# Mutating a minibinder against acyl-coenzyme A thioesterase 13

The target is acyl-coenzyme A thioesterase 13 from Crocodylus porosus.

Target sequence: MNRIPSLQSQIRPGPWSDAHRHHTVCLDKALSSVLSIKCLSATPRKIVCEMKVEQDFITEHGTMHGGLTATLIDIVSTAALMNSEKGVLGVSVDMNITYISGAKLGEELQITAQILKQGKHMAFTSVDLTNKATKKLIAQGRHTKFMAY

Starting binder sequence: SSEEEIEKLLEKMSKDGEEFLATILNNMAERLAKMPEDEAEKQIENLRKQAEAMIERAASGSSEDHGLLAAALWPPMMSMIEVLKALYKEKRQ

Modelled complex:
Amino acid sequence: MNRIPSLQSQIRPGPWSDAHRHHTVCLDKALSSVLSIKCLSATPRKIVCEMKVEQDFITEHGTMHGGLTATLIDIVSTAALMNSEKGVLGVSVDMNITYISGAKLGEELQITAQILKQGKHMAFTSVDLTNKATKKLIAQGRHTKFMAY
Amino acid sequence: SSEEEIEKLLEKMSKDGEEFLATILNNMAERLAKMPEDEAEKQIENLRKQAEAMIERAASGSSEDHGLLAAALWPPMMSMIEVLKALYKEKRQ
């Protein structure tokens, strides 16, 4: 229950599935992570989400794919900007990610995005990816976006 | 075709992911509905231009792993703008 039925019947996805075919495993994992993110809180300057690390997210080295980590940082920081009073998307001009430790199967991750500063044309955000139970830092990102208009 | 994009995305979404997207889009629509109609429609048009710029920048970027993943994920963002417009109109009534 809890879908948005009227929108589902009237609005359809475009050809994003063509891009999906070009990057089978990594894109599948990235799309699954977006679809699995649970929002814990959403204020104008801060988004807190959680996600359980599923088998499909794990590389052959036993930890979550670093590309998925980068994708989560991008998505949740952008969601924070969309949820802000200004309600913007912007384009990425810089993303700096420090990969601190690997996330393992079954871990509950907390993804915390904060707007550090939002000016006329630039938005500066931070994202912390942590183990929810232990507070262990998994990754930390800075994402700077520009509104070109 | 943005309806097809949203429908396919929704078919693949978990309940939590759907609620996440709905939370953000509803918050945006509420804020838009509180401002003057011409201002809200201008902001929605600006969001569409931002989404197009985001997709174009990602598609032409030199980033190898991240840029390609972002480009693959953000094409449905144009469909999200249309969902936002529908929610906004509904709330303004």
């Amino acid at each position: 229950m809890n879908r948005i039925p009227s929108l589902q019947s009237q609005i359809r996805p475009g050809p994003w599935s063509d891009a999906h075919r070009h990057h089978t495993v990594c894109l599948d994992k990235a799309l699954s992570s977006v679809l699995s993110i649970k929002c814990l809180s959403a204020t104008p300057r801060k988004i807190v989400c959680e996600m359980k690390v599923e088998q499909d997210f794990i590389t052959e080295h036993g930890t979550m794919h670093g590309g998925l980590t980068a994708t989560l940082i991008d998505i949740v920081s952008t969601a924070a900007l969309m949820n802000s009073e200004k309600g913007v998307l912007g384009v990425s001009v810089d993303m700096n990610i420090t990969y601190i430790s690997g996330a393992k199967l079954g871990e509950e991750l907390q993804i915390t995005a904060q707007i550090l500063k939002q000016g006329k044309h630039m938005a500066f955000t931070s994202v912390d990816l942590t183990n929810k139970a232990t507070k262990k830092l998994i990754a930390q990102g800075r994402h700077t976006k520009f509104m070109a208009y | 075709s943005s309806e097809e994009e949203i429908e396919k995305l929704l078919e693949k979404m978990s309940k939590d992911g759907e609620e996440f997207l709905a939370t953000i889009l509803n918050n945006m629509a509420e804020r838009l509905a509180k401002m003057p109609e011409d201002e809200a429609e201008k902001q929605i048009e600006n969001l569409r231009k931002q989404a197009e710029a985001m997709i174009e920048r990602a598609a032409s970027g030199s980033s190898e792993d991240h840029g390609l993943l972002a480009a693959a994920l953000w094409p449905p963002m144009m469909s999200m703008i249309e969902v936002l417009k529908a929610l906004y109109k509904e709330k303004r009534q």

All structures and binding outcomes here are computed predictions; none comes from an experiment.

## Trial 1: S1L, E3D, E18K

In the starting binder, the first baseline, S1 has no steady contact, E3 grazes target Q10 and I11, and E18 grazes target N2 and Q8. What does mutating them do?

Prediction: The mutations are predicted to be harmless but bring no gain, so the baseline stays. No new side chain settles against the target, suggesting these positions are peripheral.

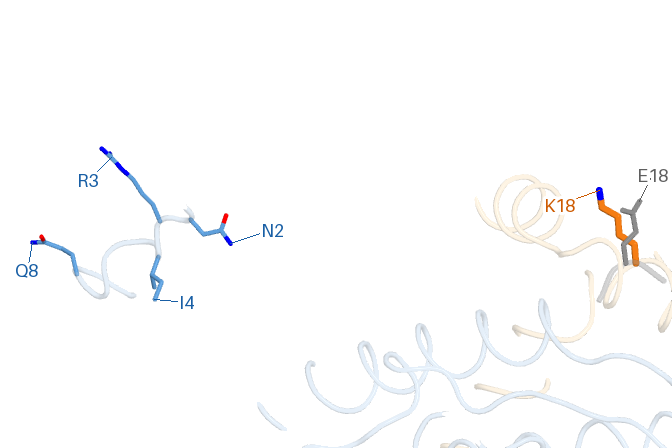
E18K near target N2, R3, I4 and Q8, with the old side chain gray, the new one orange and target residues blue. Throughout, dashed lines are the polar contacts of just the one model drawn; some don't hold up in repeat predictions, and the text doesn't count them.

## Trial 2: E7I, M13A

Binder E7, in helix 1, brushes target Q8, while loop residue M13 rests on target L35. How do isoleucine and alanine fare?

Prediction: The variant is inferior by the score and is dropped. I7 finds no partner, and A13 touches target L35 and S36. The binder shifts and loses contacts with target K38 and Y149, which may explain the decline.

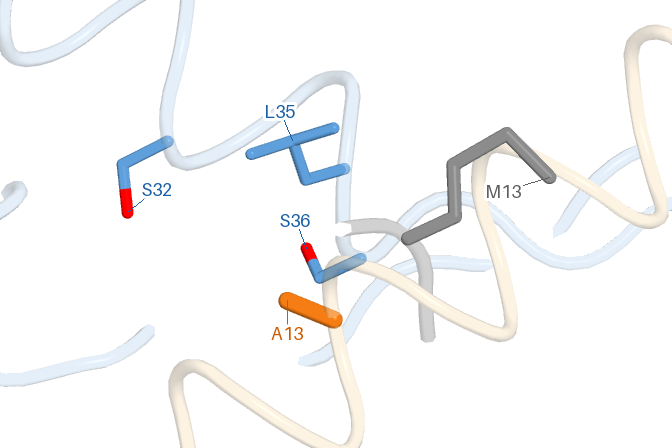
M13A in the variant's pose, beside target S32, L35 and S36.

## Trial 3: L10I, R31M

Binder L10 touches target Q8. R31, in helix 2, hydrogen-bonds to the target's N83 backbone and lies against its E85. What follows from replacing both?

Prediction: The pair is predicted to be very harmful, and no reliable pose emerges. Methionine cannot donate arginine's hydrogen bond, a plausible cause, though L10I may contribute.

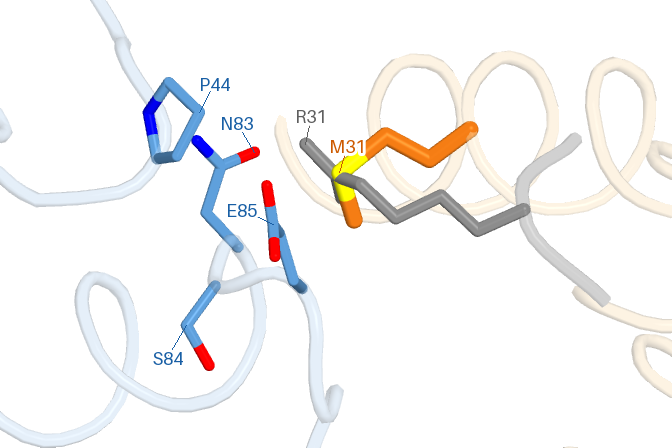
R31M beside target N83, S84 and E85.

## Trial 4: E7L, R31H, M77F

Binder E7 skims target Q8, R31 bonds to target N83, and M77, in helix 5, meets target L89. How does this set compare?

Prediction: It is far inferior by the score, with no dependable placement. Histidine may lack arginine's reach, or phenylalanine may crowd target L89.

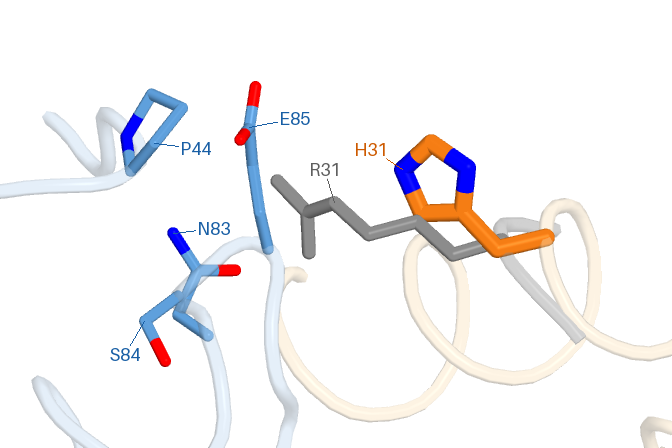
R31H overlaid on the baseline pose, near target N83, S84 and E85.

## Trial 5: D65V, A72H, L73F

In binder helix 4, D65 has no steady partner, A72 grazes target W16 and L27, and L73 sits against target L31 and I75. What happens when all three change?

Prediction: The variant is superior by the score and becomes the baseline. In a shifted pose, H72 meets target D28, A70 reaches target D74, and F73 covers target L35, I37 and I75. An aromatic ring plausibly suits that hydrophobic patch, although no mutation is tested alone.

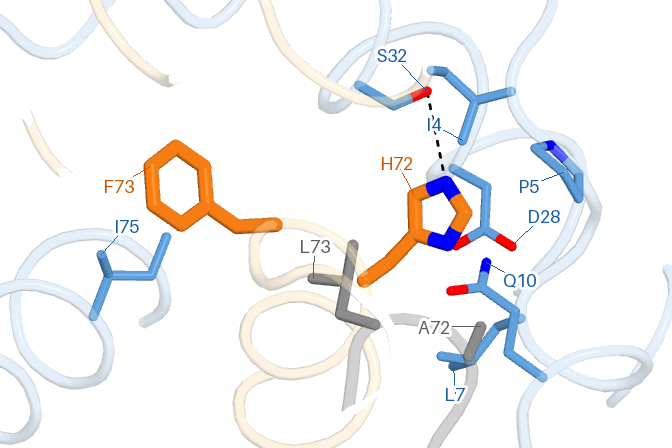
L73F and A72H in the variant's pose, with target D28, S32 and I75.

## Trial 6: F20V, K49R

Binder F20, in helix 2, nestles among target I37, C39, C49 and A79. K49, in helix 3, leans on target Y149. What do valine and arginine do here?

Prediction: They are predicted to be very harmful. The binder takes a different pose, with V20 on target C39 and S41 and R49 unengaged. Valine is probably too small to replace the ring.

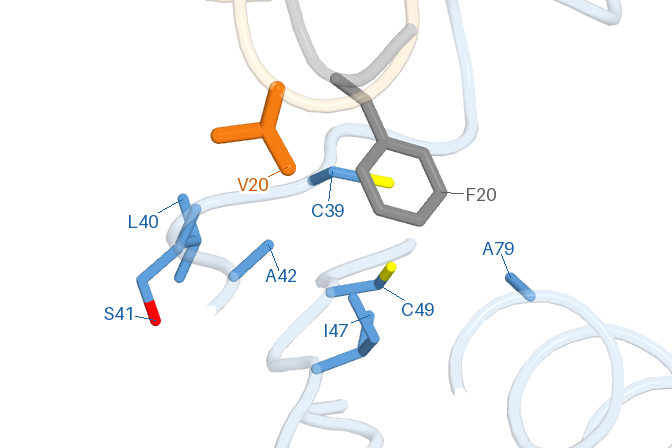
F20V with target C39, S41, C49 and A79.

## Trial 7: R31M, G67A, P76A

Binder R31 still bonds to target N83, G67 lightly touches target D74, and loop residue P76 has no lasting contact. What is the combined effect?

Prediction: The design is far inferior by the score and cannot be placed reliably. R31M is shared with trial 3, which casts suspicion on it without isolating it.

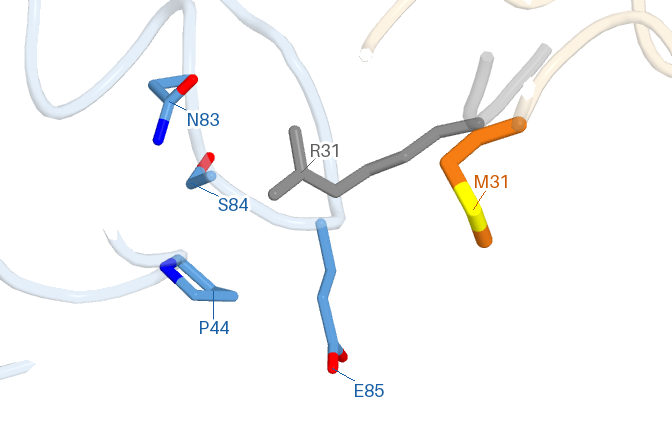
R31M overlaid on the baseline pose, near target N83, S84 and E85.

## Trial 8: M13A, Q43W, L47M

Binder M13 now lacks a steady partner. In helix 3, Q43 bonds to the target's K86 backbone, and L47 rests on target V88 and L89. How do their replacements perform?

Prediction: Together they are predicted to be very harmful. As the pose shifts, A13 touches target S33, V34 and S36, and W43 keeps the backbone bond while adding packing. However, M47 loses target V88 and F73 loses target L35, hydrophobic contacts that may outweigh the additions.

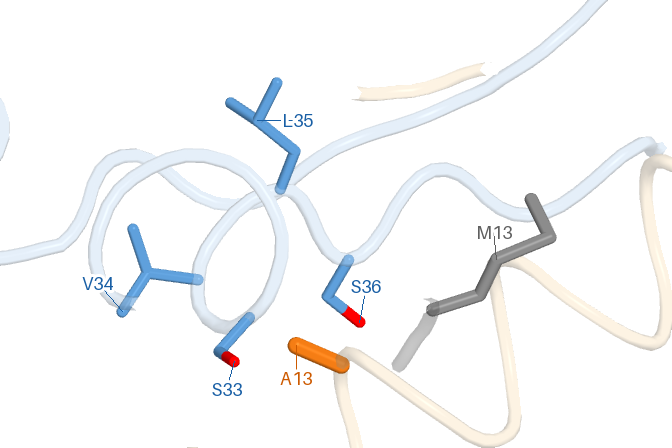
M13A in the variant's pose, beside target S33, V34, L35 and S36.

## Trial 9: L47I, Q50L, A58S

Along binder helix 3, L47 contacts target V88 and L89, Q50 hydrogen-bonds to the backbone of target L89 and G90, and A58 is unengaged. What comes of these mutations?

Prediction: The result is far inferior by the score, without a trustworthy pose. Leucine cannot reproduce glutamine's hydrogen bonds, and isoleucine's different branching may fit poorly.

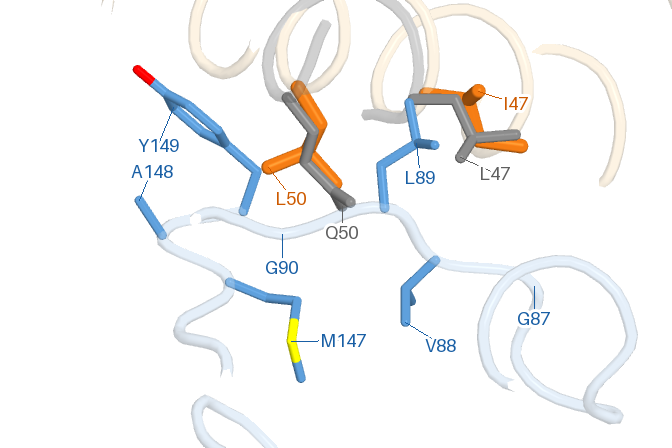
Q50L and L47I overlaid on the baseline pose, near target V88, L89 and G90.

## Trial 10: R31F, I55L, A71Q

Binder R31 engages target N83 and E85, whereas I55 and A71 have no steady target partners. Where does this variant rank?

Prediction: It is far inferior by the score, and its placement is uncertain. Phenylalanine, like methionine and histidine, lacks arginine's long, charged hydrogen-bond donor, which this site appears to prefer.

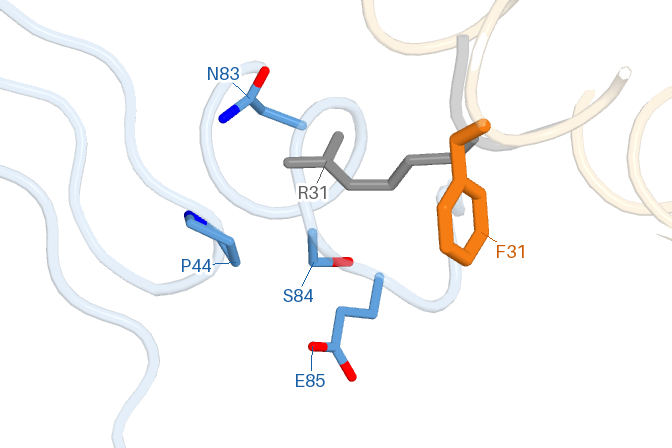
R31F overlaid on the baseline pose, near target N83, S84 and E85.

## Trial 11: E18Q, L32Y

Neither E18 nor L32, both in binder helix 2, touches the target consistently. Does mutating them matter?

Prediction: The pair is predicted to be helpful and joins the baseline. Q18 stays unengaged, while Y32 hydrogen-bonds to the target's K86 backbone. The pose shifts, bringing binder M13 onto target S32 and binder S14 into a backbone bond with it. Tyrosine's hydroxyl offers a likely explanation, though E18Q cannot be excluded.

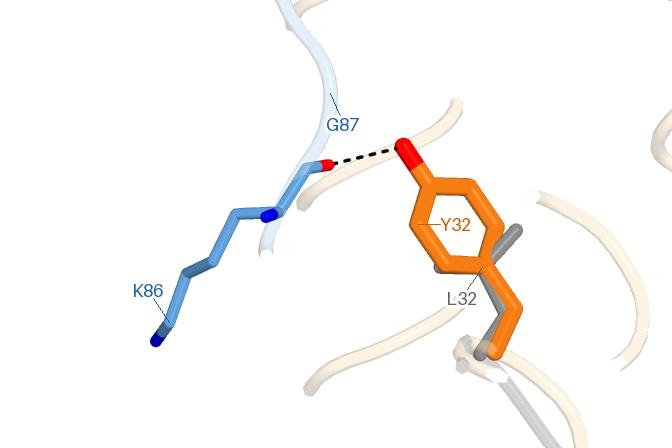
L32Y beside target K86 and G87.

## Trial 12: I24V, L47R, L69F

Binder I24 lies on target M82 and N83, L47 on target V88 and L89, and L69, in helix 4, on target L27, L31 and T71. What does exchanging these aliphatic residues do?

Prediction: It is predicted to be very harmful. In a shifted pose, V24 keeps its partners, F69 trades target L31 for G67, and R47 bonds to the target's Y149 backbone but leaves its L89. Placing a charge beside hydrophobic residues may be costly.

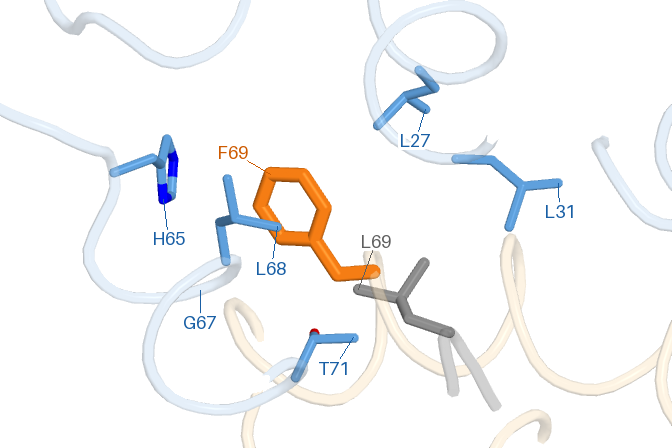
L69F among target L27, L31, G67 and T71.

## Trial 13: M13L, D16N, W74Y

Binder M13 touches target S32, D16 touches target S36 and K38, and loop residue W74 covers target I75 and A79. How do these conservative mutations fare?

Prediction: The variant is far inferior by the score. L13 moves to target L35 and N16 bonds to the target's S36 backbone, but Y74 only grazes target D74. Losing tryptophan's broad hydrophobic face probably matters, as may the lost hydrogen bonds of binder S14 and Y32.

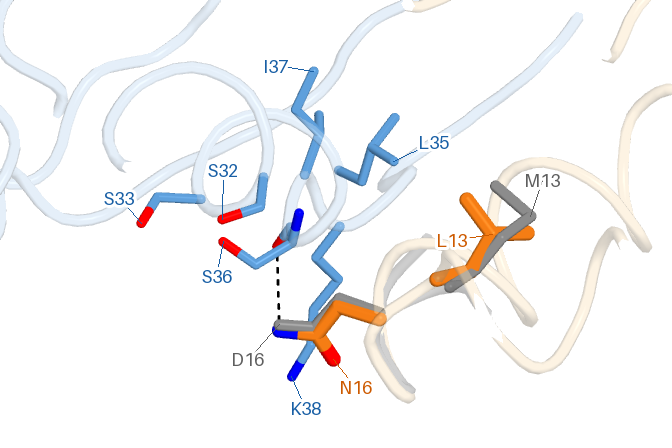
D16N and M13L near target S32, L35, S36 and K38.

## Trial 14: M13F, I24E, R57S

Binder M13 meets target S32, and I24 meets target M82 and N83. R57, in helix 3, lies along target V91 and bonds to the target's S92 backbone. What follows from changing them?

Prediction: The set is predicted to be very harmful, leaving no credible pose. Glutamate would put a charge against target M82, and serine is probably too short to replace arginine.

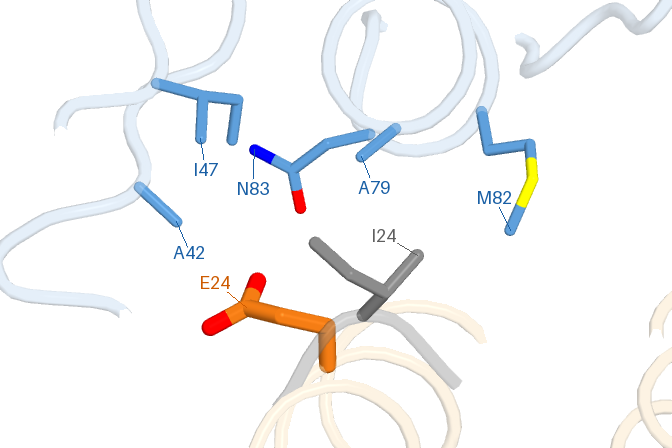
I24E overlaid on the baseline pose, near target A79, M82 and N83.

## Trial 15: M13F, A53F

Binder M13 rests on target S32, while A53, in helix 3, just reaches target V91. What does phenylalanine do at both sites?

Prediction: This design is inferior by the score. F13 retains target S32, and F53 contacts target V91, F146 and A148. The added bulk may displace the binder, since F20 loses target I47 and L69 loses target L27.

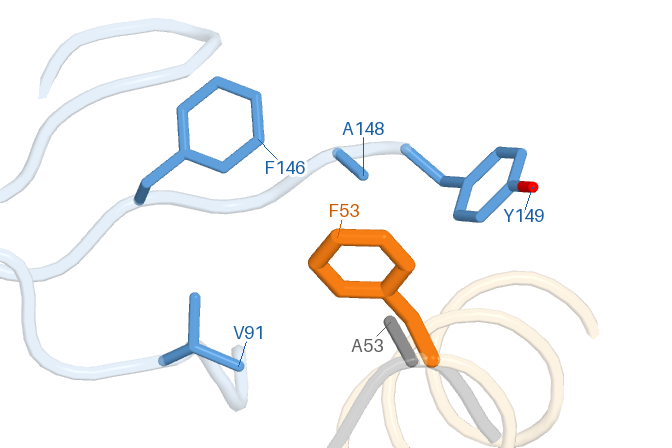
A53F in the variant's pose, with target V91, F146 and A148.

## Trial 16: M13L, E52H, E64P

Binder M13 contacts target S32; E52, in helix 3, and E64, in a loop, have no steady partners. How does this combination compare?

Prediction: It is superior by the score and becomes the baseline. L13 only brushes target S32, P64 brushes target S92, and H52 stays unengaged, while H72 regains target D28. These contacts explain little; proline might stiffen the loop, or shedding negative charge might help.

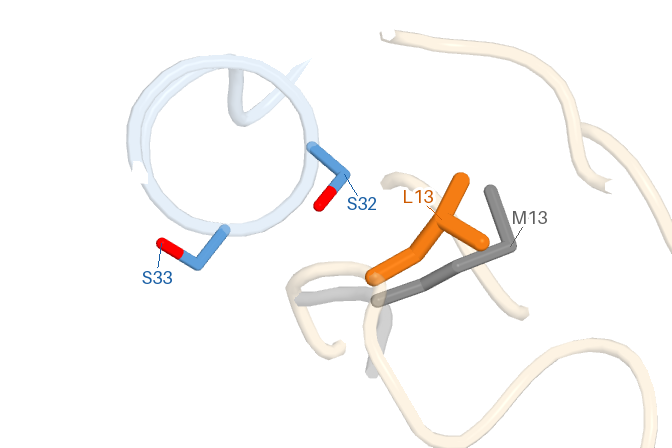
M13L beside target S32 and S33.

## Trial 17: Q50S, M54L, F73Y

Binder Q50 bonds to the backbone of target L89 and A148, M54 rests on target L89 and V91, and F73 covers target L35, I37 and I75. What is the effect of replacing them?

Prediction: The mutations are predicted to be very harmful. S50 touches target L89 without the hydrogen bonds, while L54 and Y73 make only glancing contact. Serine seems too short, and tyrosine's hydroxyl may suit the hydrophobic patch poorly.

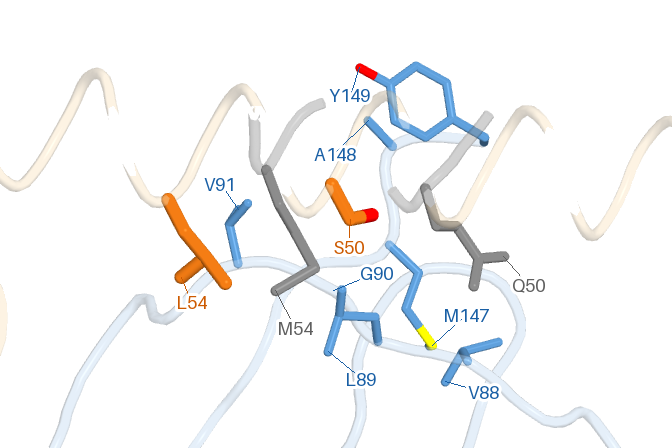
Q50S and M54L near target L89, G90, V91 and A148.

## Trial 18: D16W, N27T

In binder helix 2, D16 lies against target S36 and K38, and N27 hydrogen-bonds to target N83. How do tryptophan and threonine perform?

Prediction: The variant is far inferior by the score. W16 contacts target L72, T27 loses the hydrogen bond, and the shifted binder gives up contacts with target C39 and M82. The large ring may pull helix 2 out of position.

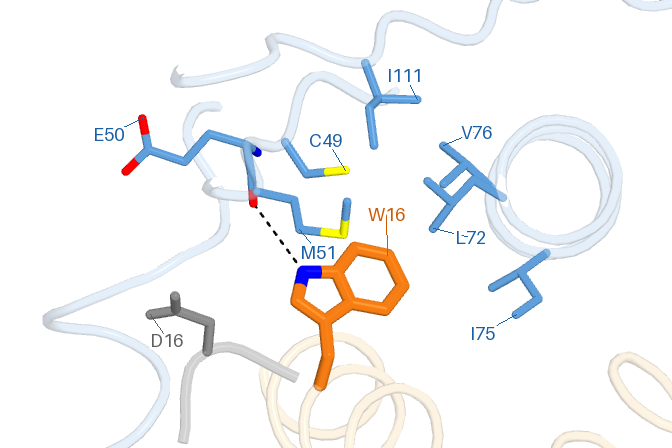
D16W in the variant's pose, with target C49, L72 and I75.

## The design with M13L, E18Q, L32Y, E52H, E64P, D65V, A72H and L73F

The best design comes from trial 16 and also carries the mutations of trials 5 and 11. It is far superior to the start by the score, and its interface is predicted with confidence.

Final binder sequence: SSEEEIEKLLEKLSKDGQEFLATILNNMAERYAKMPEDEAEKQIENLRKQAHAMIERAASGSSPVHGLLAAHFWPPMMSMIEVLKALYKEKRQ

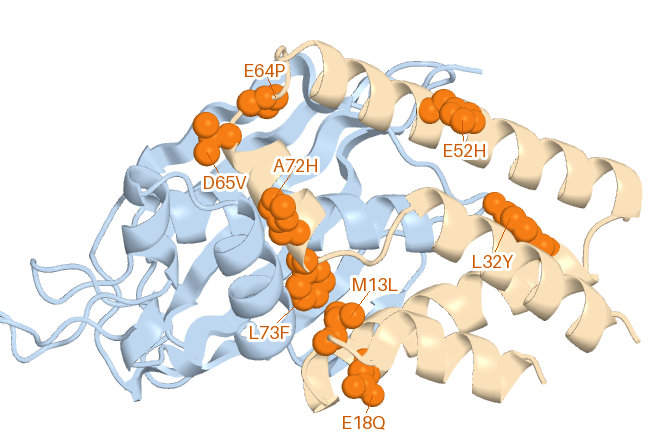
The final complex, with the target pale blue, the binder pale orange and side chains that differ from the start as orange spheres.

## What this target wants from a binder

The predictions favor large hydrophobic side chains on the target's nonpolar patches: binder F20 on target I37, C39, C49 and A79, F73 on target L35, I37 and I75, and W74 on target I75, T78, A79 and M82. Binder I24 and M28 cover target M82, while binder L47, M54 and M77 gather around target L89.

They also favor polar side chains long enough to reach the target's backbone: binder R31 to target N83 and S84, Y32 to target K86, Q50 to target L89 and A148, and R57 to target S92. Binder N27 and H66 add hydrogen bonds to target N83 and D74, respectively.

Because the mutations come in groups, individual preferences remain inferences. The predictions argue against shrinking the aromatic residues, putting charge at binder positions 24 or 47, replacing binder R31 or Q50, and adding large rings at binder positions 16 or 53, even where such changes create new contacts.